# Reshaping a nanobody against a bacterial heavy metal-binding domain-containing protein

The target is a bacterial heavy metal-binding domain-containing protein.

Target sequence: MVLTTTNSIEGFRILEYQGIVTGISYGSSYSYNGTKMSFKDMFSTKKYYEAYSLGLASLKEEAFQKLKKNAKALNANAIVGIKIDIETVSNSAVLVVSVTGTAVYVATDK

Starting nanobody, numbered sequentially along the chain: QVQLQESGGGLVQAGSSLRLACAATGSTSGIIAMGWYRQAPGKQRGMVAIIFQGGRTIYADSVKGRFTISRDNAKNTVYLQMNSLKPEDTATYYCHAERLPDDDDDIDNGDYWGQGTQVTVSS

The predicted pose of the binder on its target:
Amino acid sequence: MVLTTTNSIEGFRILEYQGIVTGISYGSSYSYNGTKMSFKDMFSTKKYYEAYSLGLASLKEEAFQKLKKNAKALNANAIVGIKIDIETVSNSAVLVVSVTGTAVYVATDK
Amino acid sequence: QVQLQESGGGLVQAGSSLRLACAATGSTSGIIAMGWYRQAPGKQRGMVAIIFQGGRTIYADSVKGRFTISRDNAKNTVYLQMNSLKPEDTATYYCHAERLPDDDDDIDNGDYWGQGTQVTVSS
Repeated sequence: MVLTTTNSIEGFRILEYQGIVTGISYGSSYSYNGTKMSFKDMFSTKKYYEAYSLGLASLKEEAFQKLKKNAKALNANAIVGIKIDIETVSNSAVLVVSVTGTAVYVATDK
Repeated sequence: QVQLQESGGGLVQAGSSLRLACAATGSTSGIIAMGWYRQAPGKQRGMVAIIFQGGRTIYADSVKGRFTISRDNAKNTVYLQMNSLKPEDTATYYCHAERLPDDDDDIDNGDYWGQGTQVTVSS
């Protein structure tokens, strides 16, 4: 499945708009793959940022997998106009990753 | 791999009907769309009709109301009923199937095309 942030794919035409699709994931910025960061690790600046980065990357991957799955359910072969939003839930270590796009069915121009 | 076998083309007079069939064999799991495209000499290949998994259909504006696409899931066969044929419908008709992988390791991804069947509509 082709994913892009652009509204079109060079060399392809959009034959059908299947609908808007989303993928949403959330988790603690202190957690990685569901494993909670130790109390000692929370006070280490380097380990804190490493865990945060890994947690965010994991949440983004999860959100994109959900996006693709939802597009497949609509019989799309591509997703265009993808937008990514990353937010924290107020005064918490919880991250929300939301990816949104337009599920389309495309065919080659040739 | 998916193999597509077309049948039902021919020479007919304007106003007549034809029914095309396309049987899919091989790795048919993961097909999200099947349909018909046509190409007349000197023109680009164009979509005629598509039937999606789940039964939703789309048609080119030039064939709406005259052509009907349908599927027999038991036979993995798609049909194109072509009524009120016009000389402008003269083309080679190609069956097409779009397959998406269940996972990233599936080697049978992509577009599959039949060899084409000629439809000729005389005045």

All structures and binding effects here come from computational prediction, and none is measured.

## The Tyr105 patch and CDR3

Q: Does I50F confer improved recognition of the target?

A: No, predicted recognition worsens sharply. The binder's Ile50, in CDR2, packs against target Tyr105, but with phenylalanine there, no reliable binding pose emerges. The rigid ring is probably too bulky for this spot.

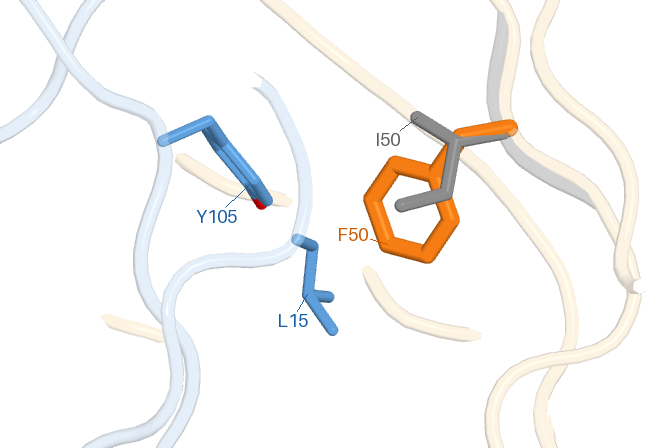
Overlay of I50F near target Leu15 and Tyr105, with the old side chain gray, the new one orange and target residues blue. These views use one predicted model apiece and draw its polar contacts as dashes; only those that persist from model to model count as bonds in the text.

Q: Can you say whether D108G raises binding?

A: It does, in the prediction, and this variant becomes the parent sequence. Neither aspartate nor glycine at this CDR3 position keeps a steady target contact, so the contacts offer no explanation. Shedding a charge or loosening the loop might help indirectly.

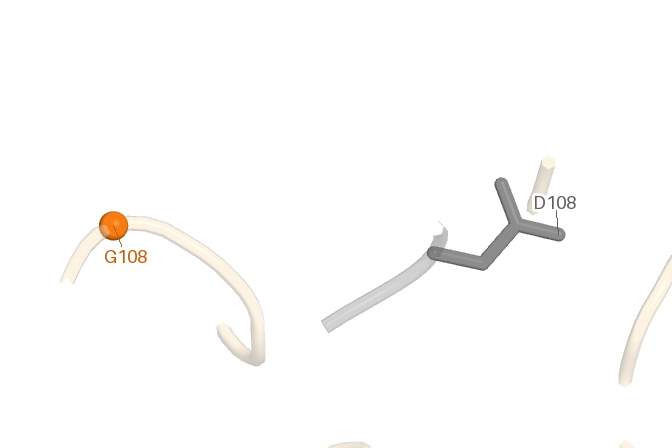
Overlay of D108G, with no target residue close enough to draw.

Q: Which direction does affinity move with A33V/I50F/L100Y?

A: Steeply downward, as modelled, with no trustworthy pose. In the parent, Ala33 of CDR1 and Ile50 rest on target Tyr105, and Leu100 of CDR3 on target Asn77. All three grow larger, though I50F, already damaging alone, could account for the loss.

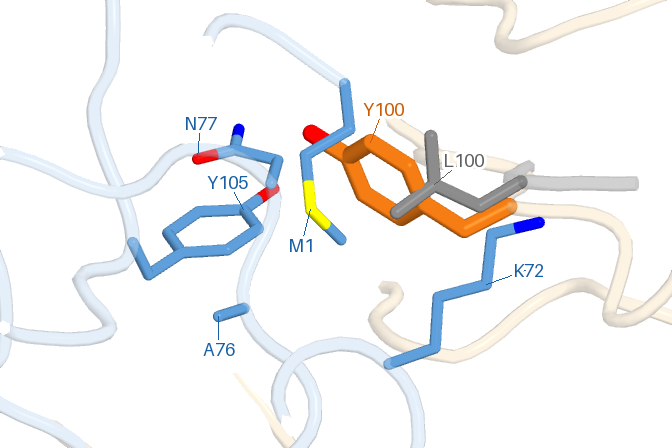
Overlay of L100Y near target Met1, Lys72, Asn77 and Tyr105.

## CDR2 beside Glu16 and Asn75

Q: Where does the I58R variant stand relative to the parent sequence?

A: Far behind in predicted binding. The binder's Ile58 packs against target Leu15 and Glu16, while the arginine variant finds no dependable placement. A positive charge near glutamate looks attractive, but compact hydrophobic packing seems to matter more here.

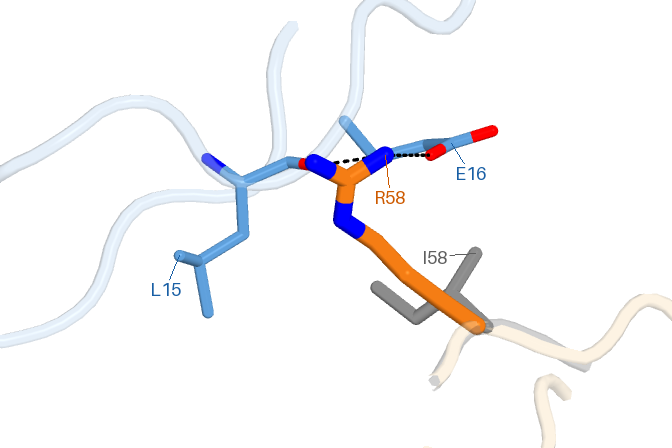
I58R beside target Leu15 and Glu16.

Q: Can you tell me if Q53R compromises binding?

A: No, predicted binding is about the same, and the parent stays. The binder's Gln53 hydrogen-bonds through its backbone to target Asn75. Arginine keeps that bond and adds bonds to Asn75 and the backbone of target Lys72. These may only repay the cost of immobilizing a long side chain.

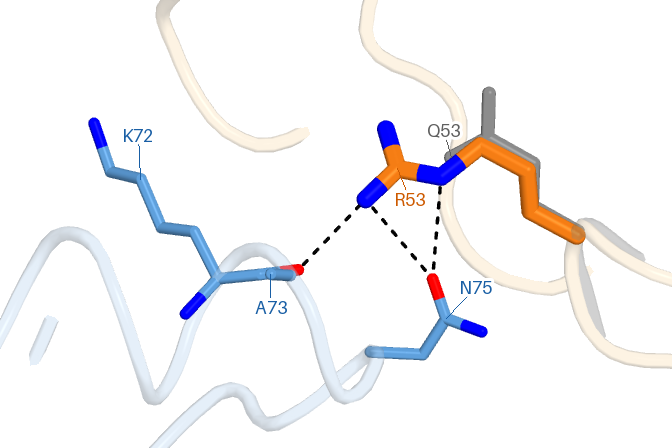
Q53R beside target Lys72, Ala73 and Asn75.

Q: Does R56K improve recognition of the target?

A: Yes, modelled recognition improves, and Lys56 joins Gly108 in the parent sequence. Like arginine, lysine packs against target Glu16, forms a salt bridge with it and hydrogen-bonds to target Gln18. The unchanged contacts leave the gain unexplained, although the smaller charged tip may fit more easily.

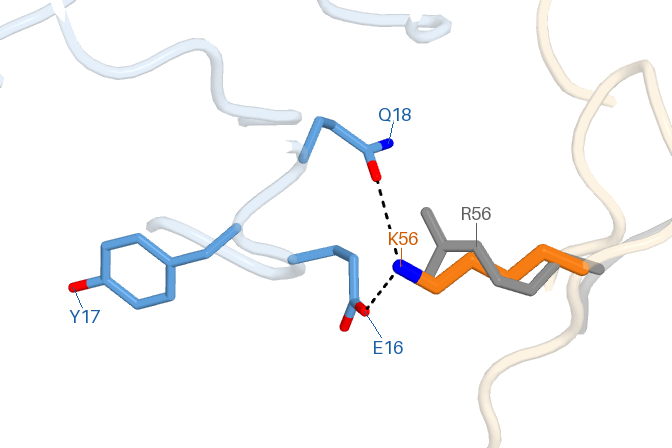
R56K beside target Glu16, Tyr17 and Gln18.

## CDR1 and the neighboring loops

Q: Can you say whether I32L raises binding?

A: It doesn't; it greatly lowers predicted binding. Leucine at this CDR1 position still touches target Asn75 and Tyr105, as isoleucine does, but the binder's Phe52 loses its packing on target Glu16. Moving the side chain's branch point apparently disturbs the neighboring fit.

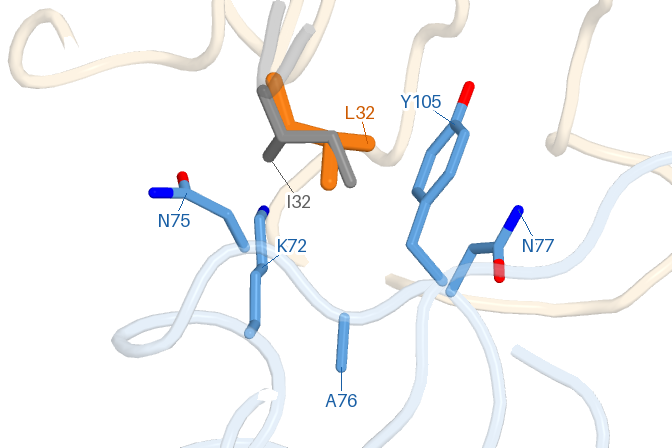
I32L near target Asn75, Asn77 and Tyr105.

Q: Which way does affinity move with Q53L/E98R/D104E?

A: Sharply downward in the prediction, which yields no convincing complex. In the parent, Gln53 bonds to target Asn75, Glu98 of CDR3 packs on target Asn77 and Tyr105, and Asp104 has no steady contact. Reversing the charge at position 98 is a plausible cause, but no mutation here is tested alone.

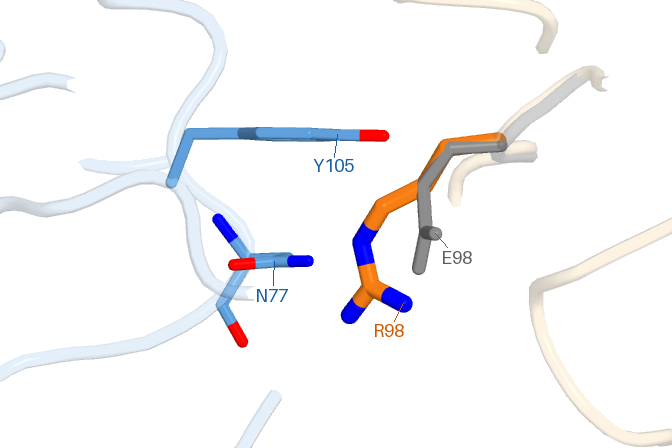
Overlay of E98R near target Asn77 and Tyr105.

Q: Where does I58K/D102K/D106A stand against the parent sequence?

A: Far behind in computed binding, without a reliable pose. The parent's Ile58 lies on target Leu15 and Glu16, its Asp102 grazes target Lys72, and its Asp106 makes no lasting contact. Lysine at 58 echoes the arginine result, and lysine at 102 could repel target Lys72, but their effects cannot be separated.

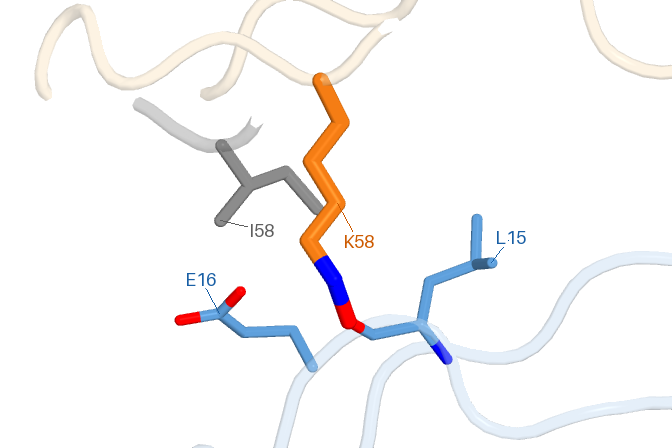
I58K beside target Leu15 and Glu16.

Q: Does K56S compromise binding?

A: Yes, predicted binding is compromised. The binder's short, neutral Ser56 loses lysine's packing and salt bridge with target Glu16, along with the hydrogen bond to target Gln18. This position appears to need both reach and positive charge.

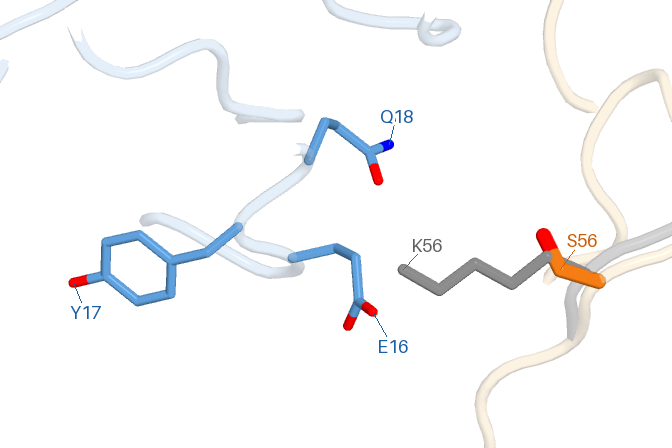
K56S near target Glu16, Tyr17 and Gln18.

Q: Does I32P confer better recognition?

A: No, modelled recognition is much worse, and the binder has no well-defined placement. Proline probably cannot reproduce Ile32's packing on target Asn75 and Tyr105, and its ring may also distort the CDR1 backbone.

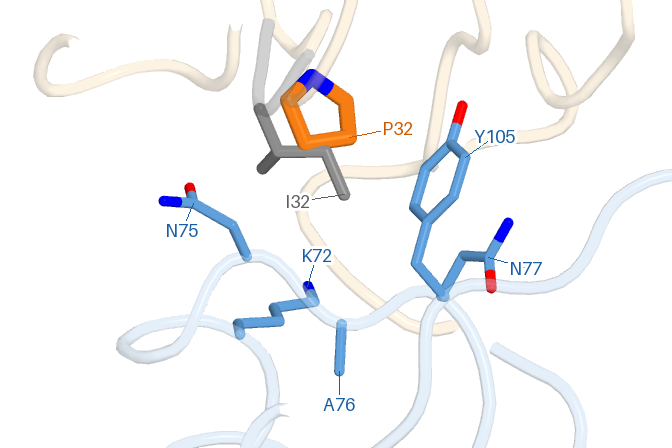
I32P near target Asn75, Asn77 and Tyr105.

Q: Can you say whether A33F/D104E/D106G raises binding?

A: It doesn't; predicted binding falls steeply and no credible pose remains. The parent's Ala33 sits against target Tyr105, whereas neither CDR3 aspartate holds a steady contact. Crowding by phenylalanine is the natural suspect, though the loop mutations may contribute.

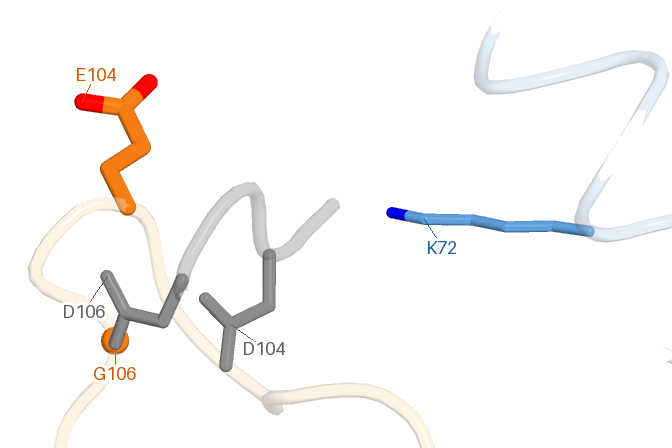
Overlay of D104E and D106G near target Lys72.

## The center of CDR2 and the start of CDR3

Q: Which direction does affinity take with F52L?

A: Far downward, as computed. The binder's Phe52 spans target Glu16, Asn75 and Tyr105, and the leucine variant has no dependable pose. Leucine is hydrophobic too, but presumably lacks the broad, flat face needed to cover all three.

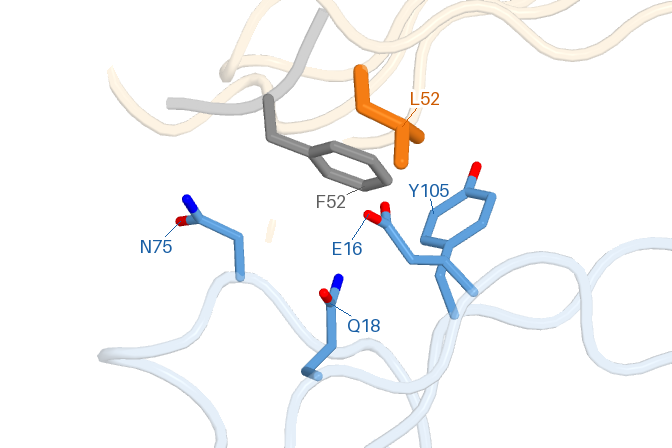
F52L near target Glu16, Asn75 and Tyr105.

Q: How does Q53V/E98W/D105W stand relative to the parent sequence?

A: Far behind in predicted binding, with no settled complex. The parent's Gln53 bonds to target Asn75, its Glu98 packs on target Asn77 and Tyr105, and its Asp105 brushes target Met1 and Lys68. Either tryptophan could crowd the interface, or valine could strain CDR2; the cause is unresolved.

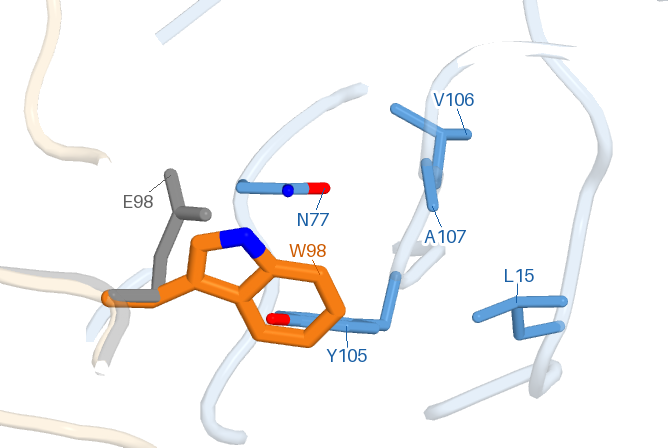
Overlay of E98W near target Asn77 and Tyr105.

Q: Can you tell me if F52V/P101D/D106W compromises binding?

A: Yes, severely in the prediction, leaving no reliable pose. Valine removes the ring that covers target Glu16, Asn75 and Tyr105. Aspartate replaces the binder's Pro101, whose backbone bonds to target Lys72, and tryptophan replaces an aspartate without steady contacts. Given F52L, losing the ring may suffice, but this variant cannot prove it.

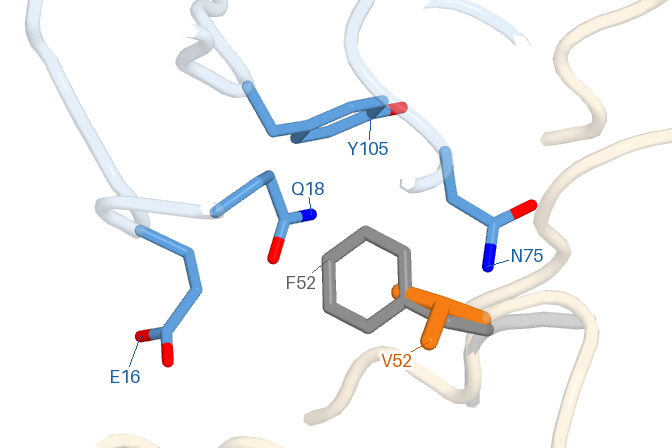
Overlay of F52V near target Glu16, Asn75 and Tyr105.

Q: Does F52H improve recognition?

A: No, predicted recognition worsens greatly, again without a credible pose. Histidine offers target Glu16, Asn75 and Tyr105 a smaller, more polar ring than the binder's Phe52 does. Aromatic character alone seems insufficient, with size and hydrophobicity likely mattering too.

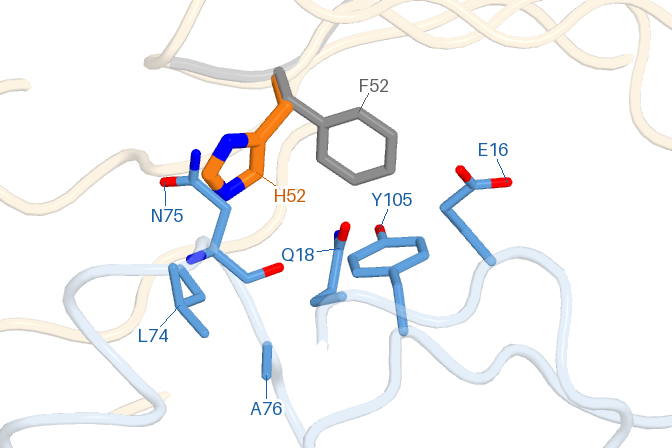
Overlay of F52H near target Glu16, Asn75 and Tyr105.

Q: Can you say whether Q53R/E98F/P101Q raises binding?

A: It does, as modelled, and all three mutations enter the parent sequence. Arg53 again adds hydrogen bonds to target Asn75 and the Lys72 backbone. Phe98 packs on target Asn77 and Tyr105, as glutamate did, but with an uncharged ring that may suit the tyrosine better. Gln101 loses proline's backbone bond to target Lys72, and the binder's Leu100 shifts from target Asn77 to Met1. Q53R alone made little difference in an earlier parent, which points toward the CDR3 mutations or the combination, without isolating either.

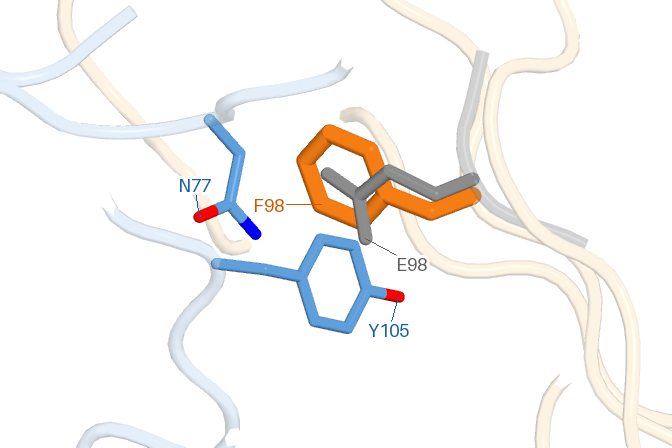
E98F beside target Asn77 and Tyr105.

## The whole interface

The best design carries Q53R/R56K/E98F/P101Q/D108G. Its predicted binding is far better than the starting nanobody's, though the modelled interface is only moderately certain.

Final sequence: QVQLQESGGGLVQAGSSLRLACAATGSTSGIIAMGWYRQAPGKQRGMVAIIFRGGKTIYADSVKGRFTISRDNAKNTVYLQMNSLKPEDTATYYCHAFRLQDDDDDIGNGDYWGQGTQVTVSS

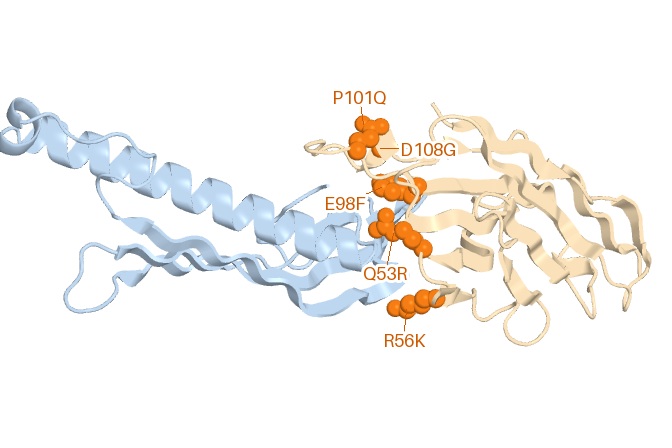
The final complex, with the target pale blue, the binder pale orange and side chains that differ from the start as orange spheres.

The predictions favor a closely fitted hydrophobic cluster around target Tyr105, made of the binder's Ile32, Ala33, Ile50, Phe52 and Phe98. Isoleucine is preferred at 32 and 50, and a large nonpolar ring at 52. Keeping position 33 small and using phenylalanine at 98 are less certain preferences, drawn only from combined mutations.

Beside this cluster, the binder's Met47 and Ile58 cover target Leu15. Target Glu16 and Gln18 favor a long, positive side chain at binder position 56, with lysine ahead of arginine. Arg53 supplies hydrogen bonds to target Asn75 and Lys72, though with no predicted gain by itself.

In the final CDR3, Leu100 packs on target Met1 and Lys72, Asp102 forms a salt bridge with that lysine, Asp104 pairs backbones with target Met1, and Ile107 rests on target Val2, Phe12 and Val106. None of these is tested singly, whereas glycine at binder position 108 is favored even without a steady contact.

The predictions argue against extra bulk at binder position 50, reshaping Ile32, shrinking Phe52 or making it polar, placing a positive charge at 58, and giving up the salt bridge at 56.